Refining a minibinder against a macroglobulin domain-containing protein

The binder covers a patch of β-strands and adjoining loops on a macroglobulin domain-containing protein from an Actinomycetota bacterium. An exposed, largely hydrophobic strand runs through the patch, with acidic and basic side chains nearby. The 84-residue binder pairs its first strand with this edge and lays its first helix alongside. None of these binders has been made or assayed, so all structures and binding effects are predictions.

Target sequence: MAKKKPILQYVIMCDDVAVYQDSNKVAILGVFEQIYVEKFPAVHPKLWLLSRFTDGQGNFNTQTKIFNPEGQSIFESDKVNFELAETEVSYNINGQLVGLPLDEEGTYWVETYLEEELVNRIPFQARLTPKQEPEQNETTYH

Starting binder: MSEFELLEKVVEYFLDAYDRGENLKVLFIDDDGEVISIEFDAEEKELSVFFNGDEIEVEEDITREELKEEVRKIVREILEYMNR

Each variant is built on and compared with the template, the best design so far. Mutations are always in the binder, and residues belong to the binder unless labelled as the target's.

Variant 1. The mutations are E3Q, L6T, E22D and L27F. Glu3 and Glu22 only graze the target, Leu6 rests on target Tyr20 and Ala27, and Leu27 pairs its backbone with target Ile28 while packing against that residue and target Val31. Predicted affinity falls, and the starting design remains the template. No reliable binding mode emerges, so the loss cannot be traced to a particular contact.

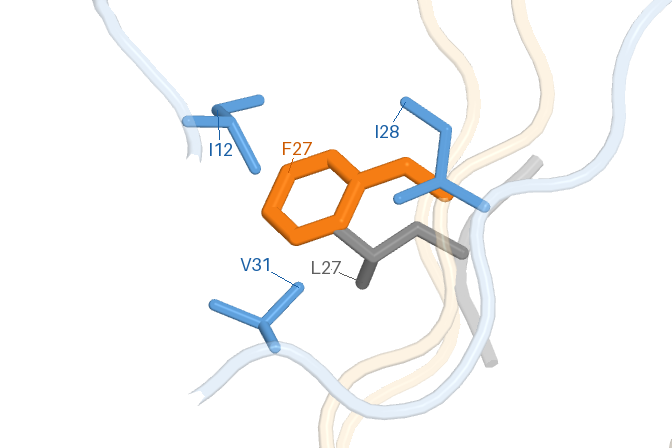
L27F beside target Ile12, Ile28 and Val31, with the old side chain in gray, the new one in orange and target residues in blue. Only one of the repeated predictions is pictured each time, with dashes for its possible hydrogen bonds; the text goes by what most predictions agree on, which may be fewer bonds.

Variant 2. L27F is now combined with E3K, K9I and L24M. Glu3 and Leu24 make marginal contacts, Leu27 sits on target Ile28 and Val31, and Lys9 forms a salt bridge with target Asp16. Predicted affinity is about the same, and the template stays. Phe27 additionally reaches target Ile12, Met24 packs on target Gly30, and Lys25 gains a salt bridge with target Glu33. These gains may offset the salt bridge that Ile9 cannot make.

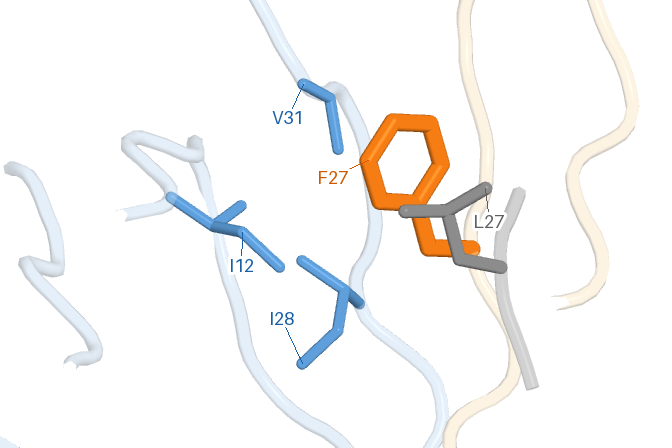
L27F with target Ile12, Ile28 and Val31.

Variant 3. This variant carries M1P, Y13R, L24Y and G33N. Met1 lies against target Ala18, and Tyr13 hydrogen-bonds to target Asp16 and touches target Leu29. Leu24 brushes target Gly30, as Gly33 does target Gln9 and Arg52. The set is expected to enhance affinity greatly and becomes the template. Arg13 forms a salt bridge with target Asp16, Tyr24 packs on target Gly30 and hydrogen-bonds to its backbone, and Asn33 meets target Gln9, while Pro1 makes little contact. Charge pairing and the new hydrogen bond plausibly help, though the credit is shared.

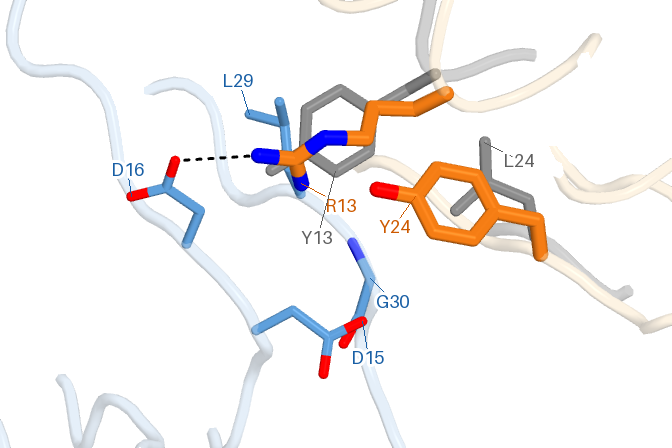
Y13R and L24Y with target Asp15, Asp16, Leu29 and Gly30.

Variant 4. F4R, V10I and I78V all lie in the helices. Val10 packs against target Leu29, whereas Phe4 and Ile78 have no lasting contact with the target. The result is a better predicted binder, and all three mutations are carried forward. Ile10 still touches target Leu29, Leu6 gains contact with target Ala18, and Arg4 and Val78 stay off the interface. The larger isoleucine may fit more snugly, but its effect is not isolated.

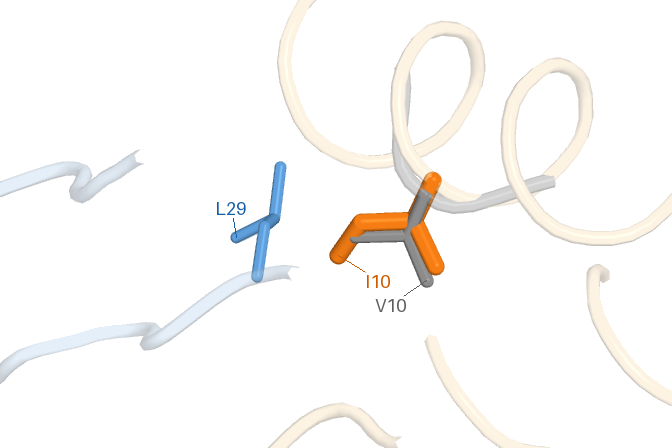
V10I next to target Leu29.

Variant 5. F28I alone replaces the aromatic ring that rests on target Ala27. Predicted affinity falls sharply, and the mutation is dropped. Ile28 only skims target Val26 and Ala27, while Ile29 loses its packing on target Val26 and Asp31 its packing on target Lys25. The broad ring probably covers the small alanine and seats the strand in a way that a shorter, branched side chain cannot.

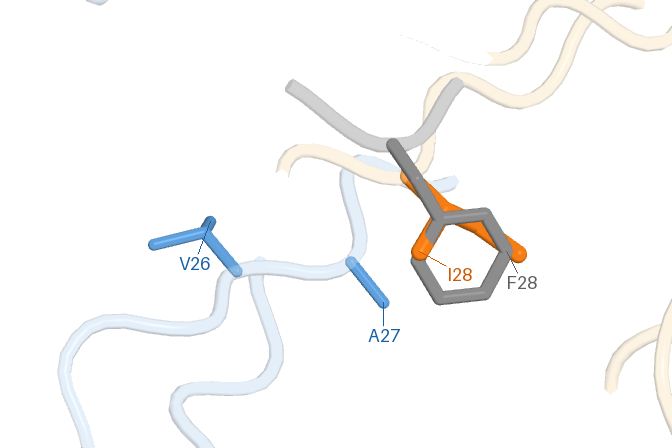
F28I with target Val26 and Ala27.

Variant 6. E3D accompanies Y24F, K25A and V26R. Glu3 grazes target Tyr20, Tyr24 hydrogen-bonds to target Gly30, Lys25 pairs its backbone with target Gly30 and Val31, and Val26 packs on target Leu29. This is a far poorer predicted binder, with no dependable pose, and it is set aside. Losing the tyrosine hydroxyl or placing a charge against a leucine could each be costly.

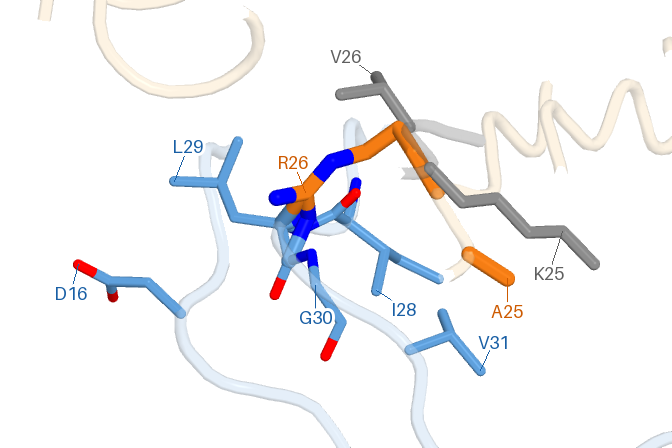
V26R and K25A with target Asp16, Ile28, Leu29, Gly30 and Val31.

Variant 7. Here the mutations are K9E, I10A, L27F and M82I. Lys9 pairs with target Asp16, Ile10 touches target Leu29, Leu27 lies on target Ile28 and Val31, and Met82 meets target Lys25. They are expected to reduce affinity greatly, so the template holds. The binder's placement is uncertain, but Glu9 would plausibly repel target Asp16, and Ala10 would offer target Leu29 less cover.

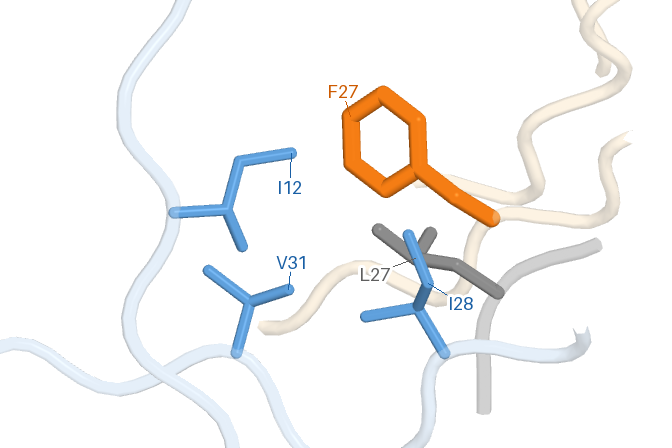
L27F alongside target Ile12, Ile28 and Val31.

Variant 8. Y24T changes only the residue that packs on target Gly30 and hydrogen-bonds to its backbone. Predicted affinity falls steeply, and Tyr24 is retained. Thr24 scarcely reaches the glycine, and Arg13 switches its salt bridge from target Asp16 to target Asp15. Threonine also has a hydroxyl, but it appears too short to replace a ring lying over exposed backbone.

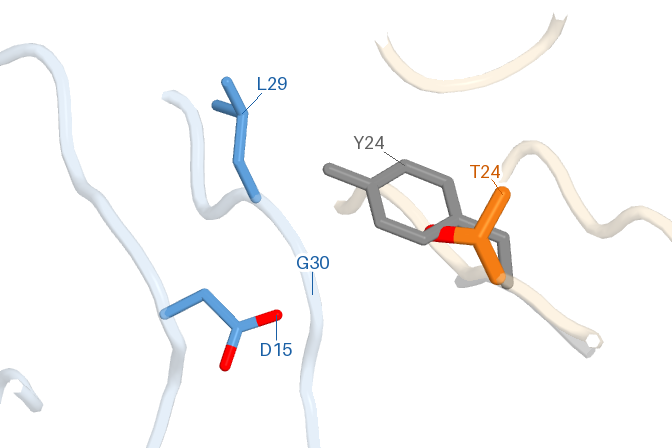
Y24T with target Asp15, Leu29 and Gly30.

Variant 9. R13K, Y24F, L27Y and I29L each keep a related side chain. Arg13 pairs with target Asp16, Tyr24 bonds to target Gly30, Leu27 covers target Ile28 and Val31, and Ile29 packs on target Tyr10 and Val26. The variant is a much poorer predicted binder and is discarded. Lys13 makes no salt bridge, Phe24 lacks the hydrogen bond, and Lys25 loses its backbone pairing with target Val31. Tyr27 keeps its predecessor's contacts, while Leu29 trades packing on target Val26 for target Ile28. The lost polar contacts are a likely cause.

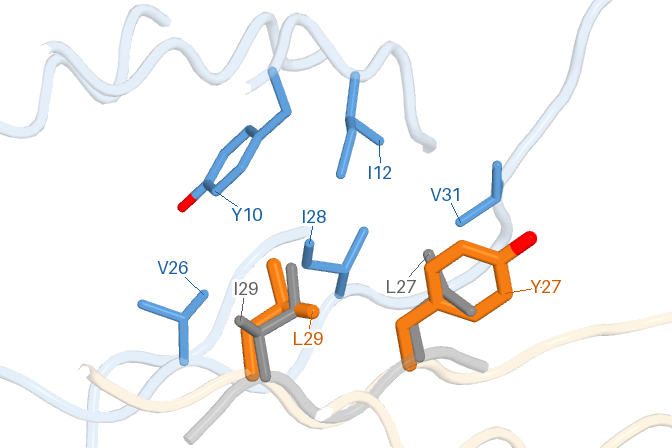
I29L and L27Y with target Tyr10, Ile12, Val26, Ile28 and Val31.

Variant 10. R13P, Y24N, I29W and M82K alter residues that contact target Asp16, Gly30, Tyr10 and Lys25, respectively. A large fall in predicted affinity leaves the template in place. The complex cannot be modelled with confidence. Proline removes the positive charge and may disturb the helix, tryptophan may crowd the paired strands, and Lys82 would bring a like charge near target Lys25.

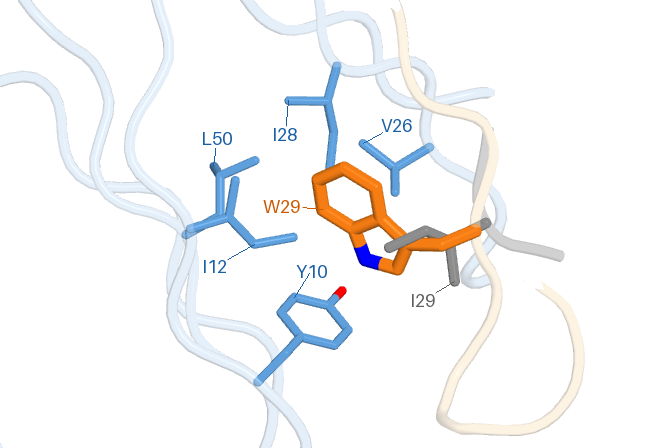
I29W, overlaid on the template's pose, with target Tyr10, Ile12, Val26, Ile28 and Leu50.

Variant 11. E3Y, K9H, L27W and F28Y all introduce aromatic side chains. Glu3 brushes target Tyr20, Lys9 pairs with target Asp16, Leu27 packs on target Ile28 and Val31, and Phe28 covers target Ala27. Predicted affinity falls a long way, and none is kept. With no trustworthy pose, the explanation is tentative: mostly neutral histidine is a weak partner for aspartate, and the larger rings may not fit.

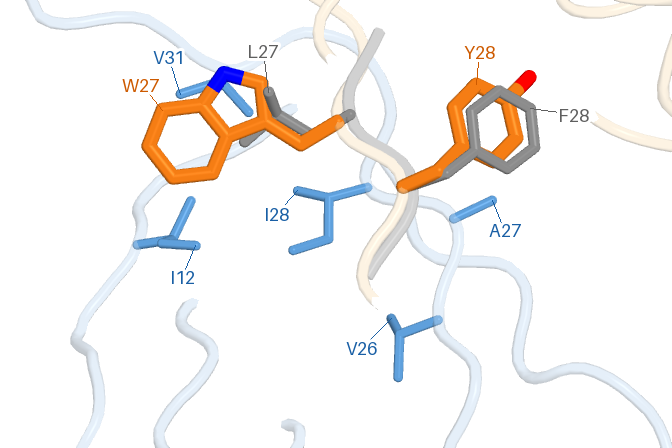
L27W and F28Y with target Ile12, Val26, Ala27, Ile28 and Val31.

Variant 12. This variant combines E3Q, F28S and D31N. Glu3 grazes target Tyr20, Phe28 rests on target Ala27, and Asp31 hydrogen-bonds to the backbone of target Asn24 and Lys25. The combination is expected to reduce affinity substantially and is not adopted. Ser28 hydrogen-bonds to target Tyr20, but Asn31 makes only glancing contact, and Ile29 loses its packing on target Tyr10 and Val26. As in variant 5, removing the phenylalanine seems to loosen the neighbouring strand contacts.

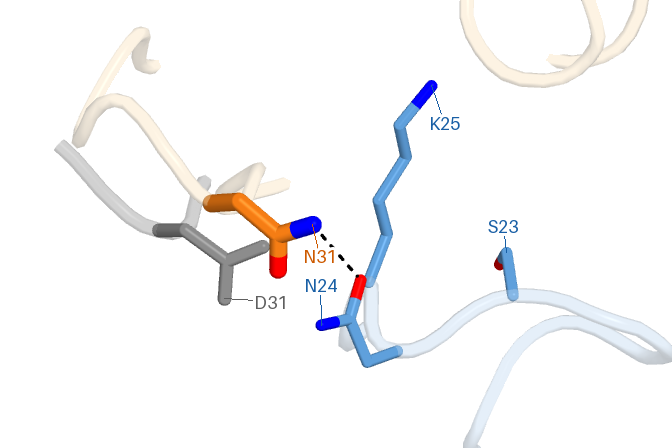
D31N with target Ser23, Asn24 and Lys25.

Variant 13. P1I, K25L and V26W add hydrophobic side chains. Pro1 lightly touches target Ala18, Lys25 pairs with target Gly30 and Val31, and Val26 sits against target Leu29. This is a far poorer predicted binder, and the template is unchanged. No convincing pose is found, possibly because tryptophan is too bulky for the space valine occupies.

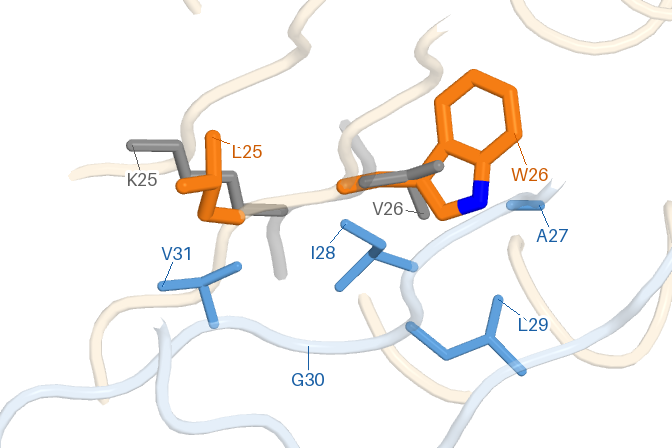
K25L and V26W with target Ala27, Ile28, Leu29, Gly30 and Val31.

Variant 14. L27M puts a flexible side chain in place of the leucine on target Ile28 and Val31. Predicted affinity is essentially unchanged, and Leu27 stays. Met27 preserves the packing and backbone pairing and also reaches target Ile12, much as Phe27 does in variant 2. This hydrophobic patch appears to accept several shapes without rewarding the extra reach.

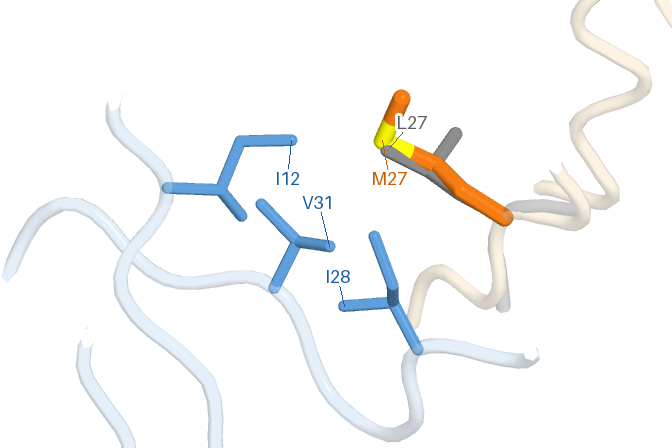
L27M with target Ile12, Ile28 and Val31.

Variant 15. L79Q changes a residue in the second helix that has no persistent target contact in the template. Predicted affinity rises, and this variant becomes the template. Gln79 makes no stable contact either, so the contacts do not explain the gain.

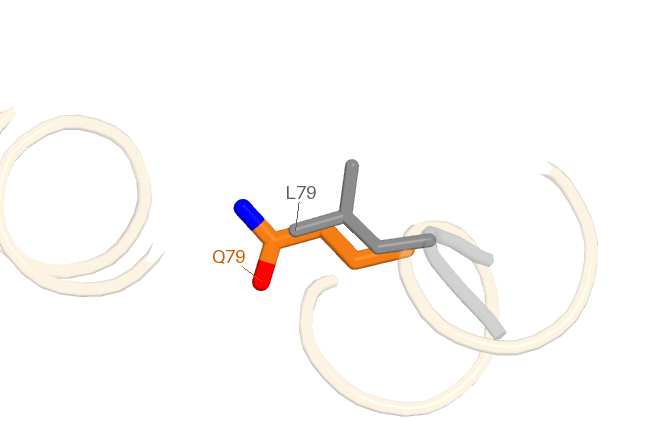
L79Q, with no target residue near enough to be drawn.

Variant 16. D30K reverses the charge of a residue lying loosely beside target Asn24, Lys25 and Arg52. It is expected to reduce affinity sharply and is rejected. Lys30 packs on target Lys25 and Asp32 gains a salt bridge with target Arg52, but Asp31 rearranges its contacts and Asn33 loses its packing on target Gln9. A positive charge probably sits badly near these basic side chains.

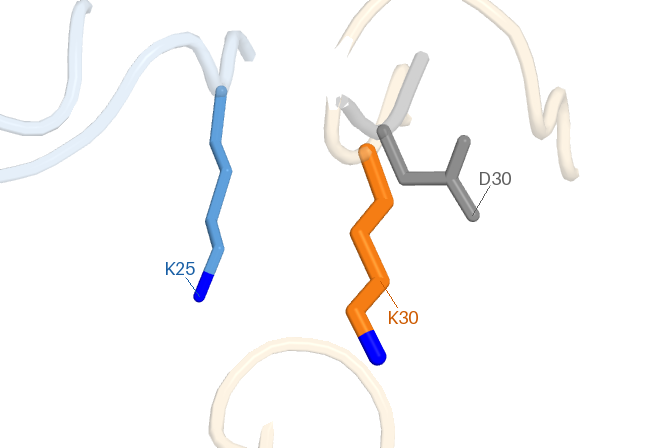
D30K beside target Lys25.

Variant 17. The mutations are Y24V, L27N, I29Y and M82Q. Tyr24 bonds to target Gly30, Leu27 and Ile29 pack along the target's strand, and Met82 touches target Tyr20 and Lys25. The variant is a much poorer predicted binder, so the template stands. Its pose is unresolved, but valine cannot supply the tyrosine's hydrogen bond, and polar Asn27 is likely a poor match for target Ile28 and Val31.

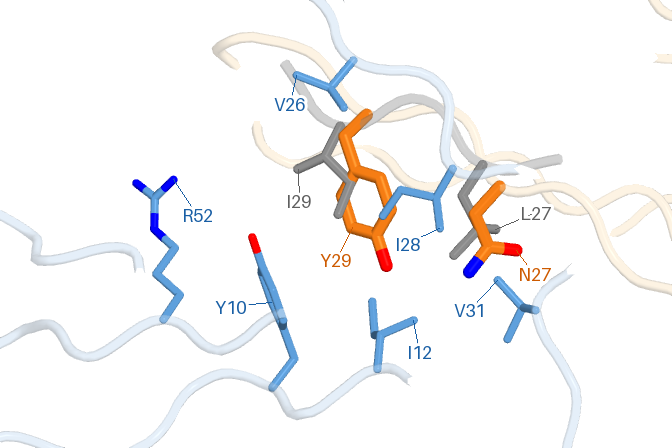
I29Y and L27N with target Tyr10, Ile12, Val26, Ile28, Val31 and Arg52.

Variant 18. V26Y enlarges the side chain that packs on target Leu29. Predicted affinity falls heavily, and Val26 is retained. Tyr26 still touches that leucine and Ile29 gains packing on target Ile28, but Asn33 loses contact with target Gln9. The ring may shift the binder along the interface, consistent with the poor predictions for the variants carrying arginine or tryptophan here.

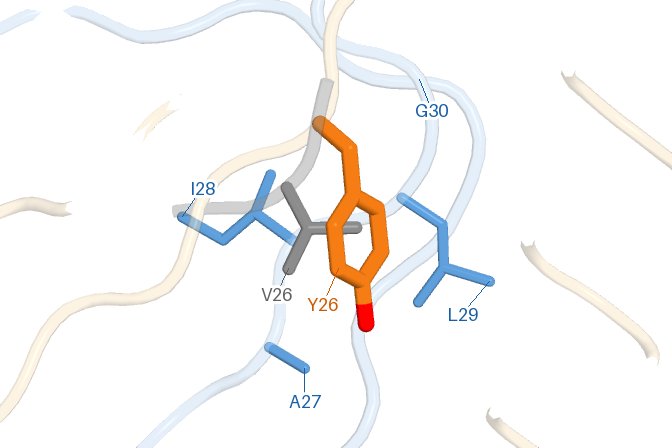
V26Y with target Ala27, Ile28, Leu29 and Gly30.

The best design overall is variant 15, which carries M1P, F4R, V10I, Y13R, L24Y, G33N, I78V and L79Q. It is a far better predicted binder than the starting design, and its interface is modelled with confidence.

Final binder: PSERELLEKIVERFLDAYDRGENYKVLFIDDDNEVISIEFDAEEKELSVFFNGDEIEVEEDITREELKEEVRKIVREVQEYMNR

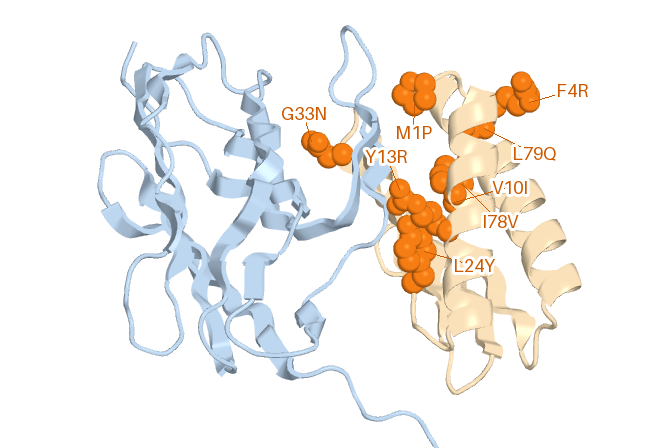
The final complex, with the target in pale blue, the binder in pale orange and side chains that differ from the start as orange spheres.

For this target, the predictions favor a binder strand whose backbone pairs with target Val26, Ile28, Gly30 and Val31 through Ile29, Leu27 and Lys25. Single mutations give the clearest side-chain preferences: tyrosine at position 24 to reach target Gly30, compact valine at 26 against target Leu29, and phenylalanine at 28 over target Ala27. Position 27 accepts leucine or methionine, and in one combination phenylalanine.

On one flank, the favored design surrounds target Leu29 with Leu6, Lys9 and Ile10, and offers target Asp16 the positive charges of Lys9 and Arg13. On the other, Asp30 lies near target Lys25 and Arg52, Asp31 bonds to the backbone of target Asn24, Asn33 bonds to target Gln9 and Arg52, and Met82 packs on target Tyr20 and Lys25. Glutamine is favored over leucine at 79, for reasons the contacts leave open.

The predictions argue against a short side chain at 24, bulk at 26, loss of the ring at 28 and a positive charge at 30. Replacing Ile29 also looks risky, although it is only ever changed together with other residues.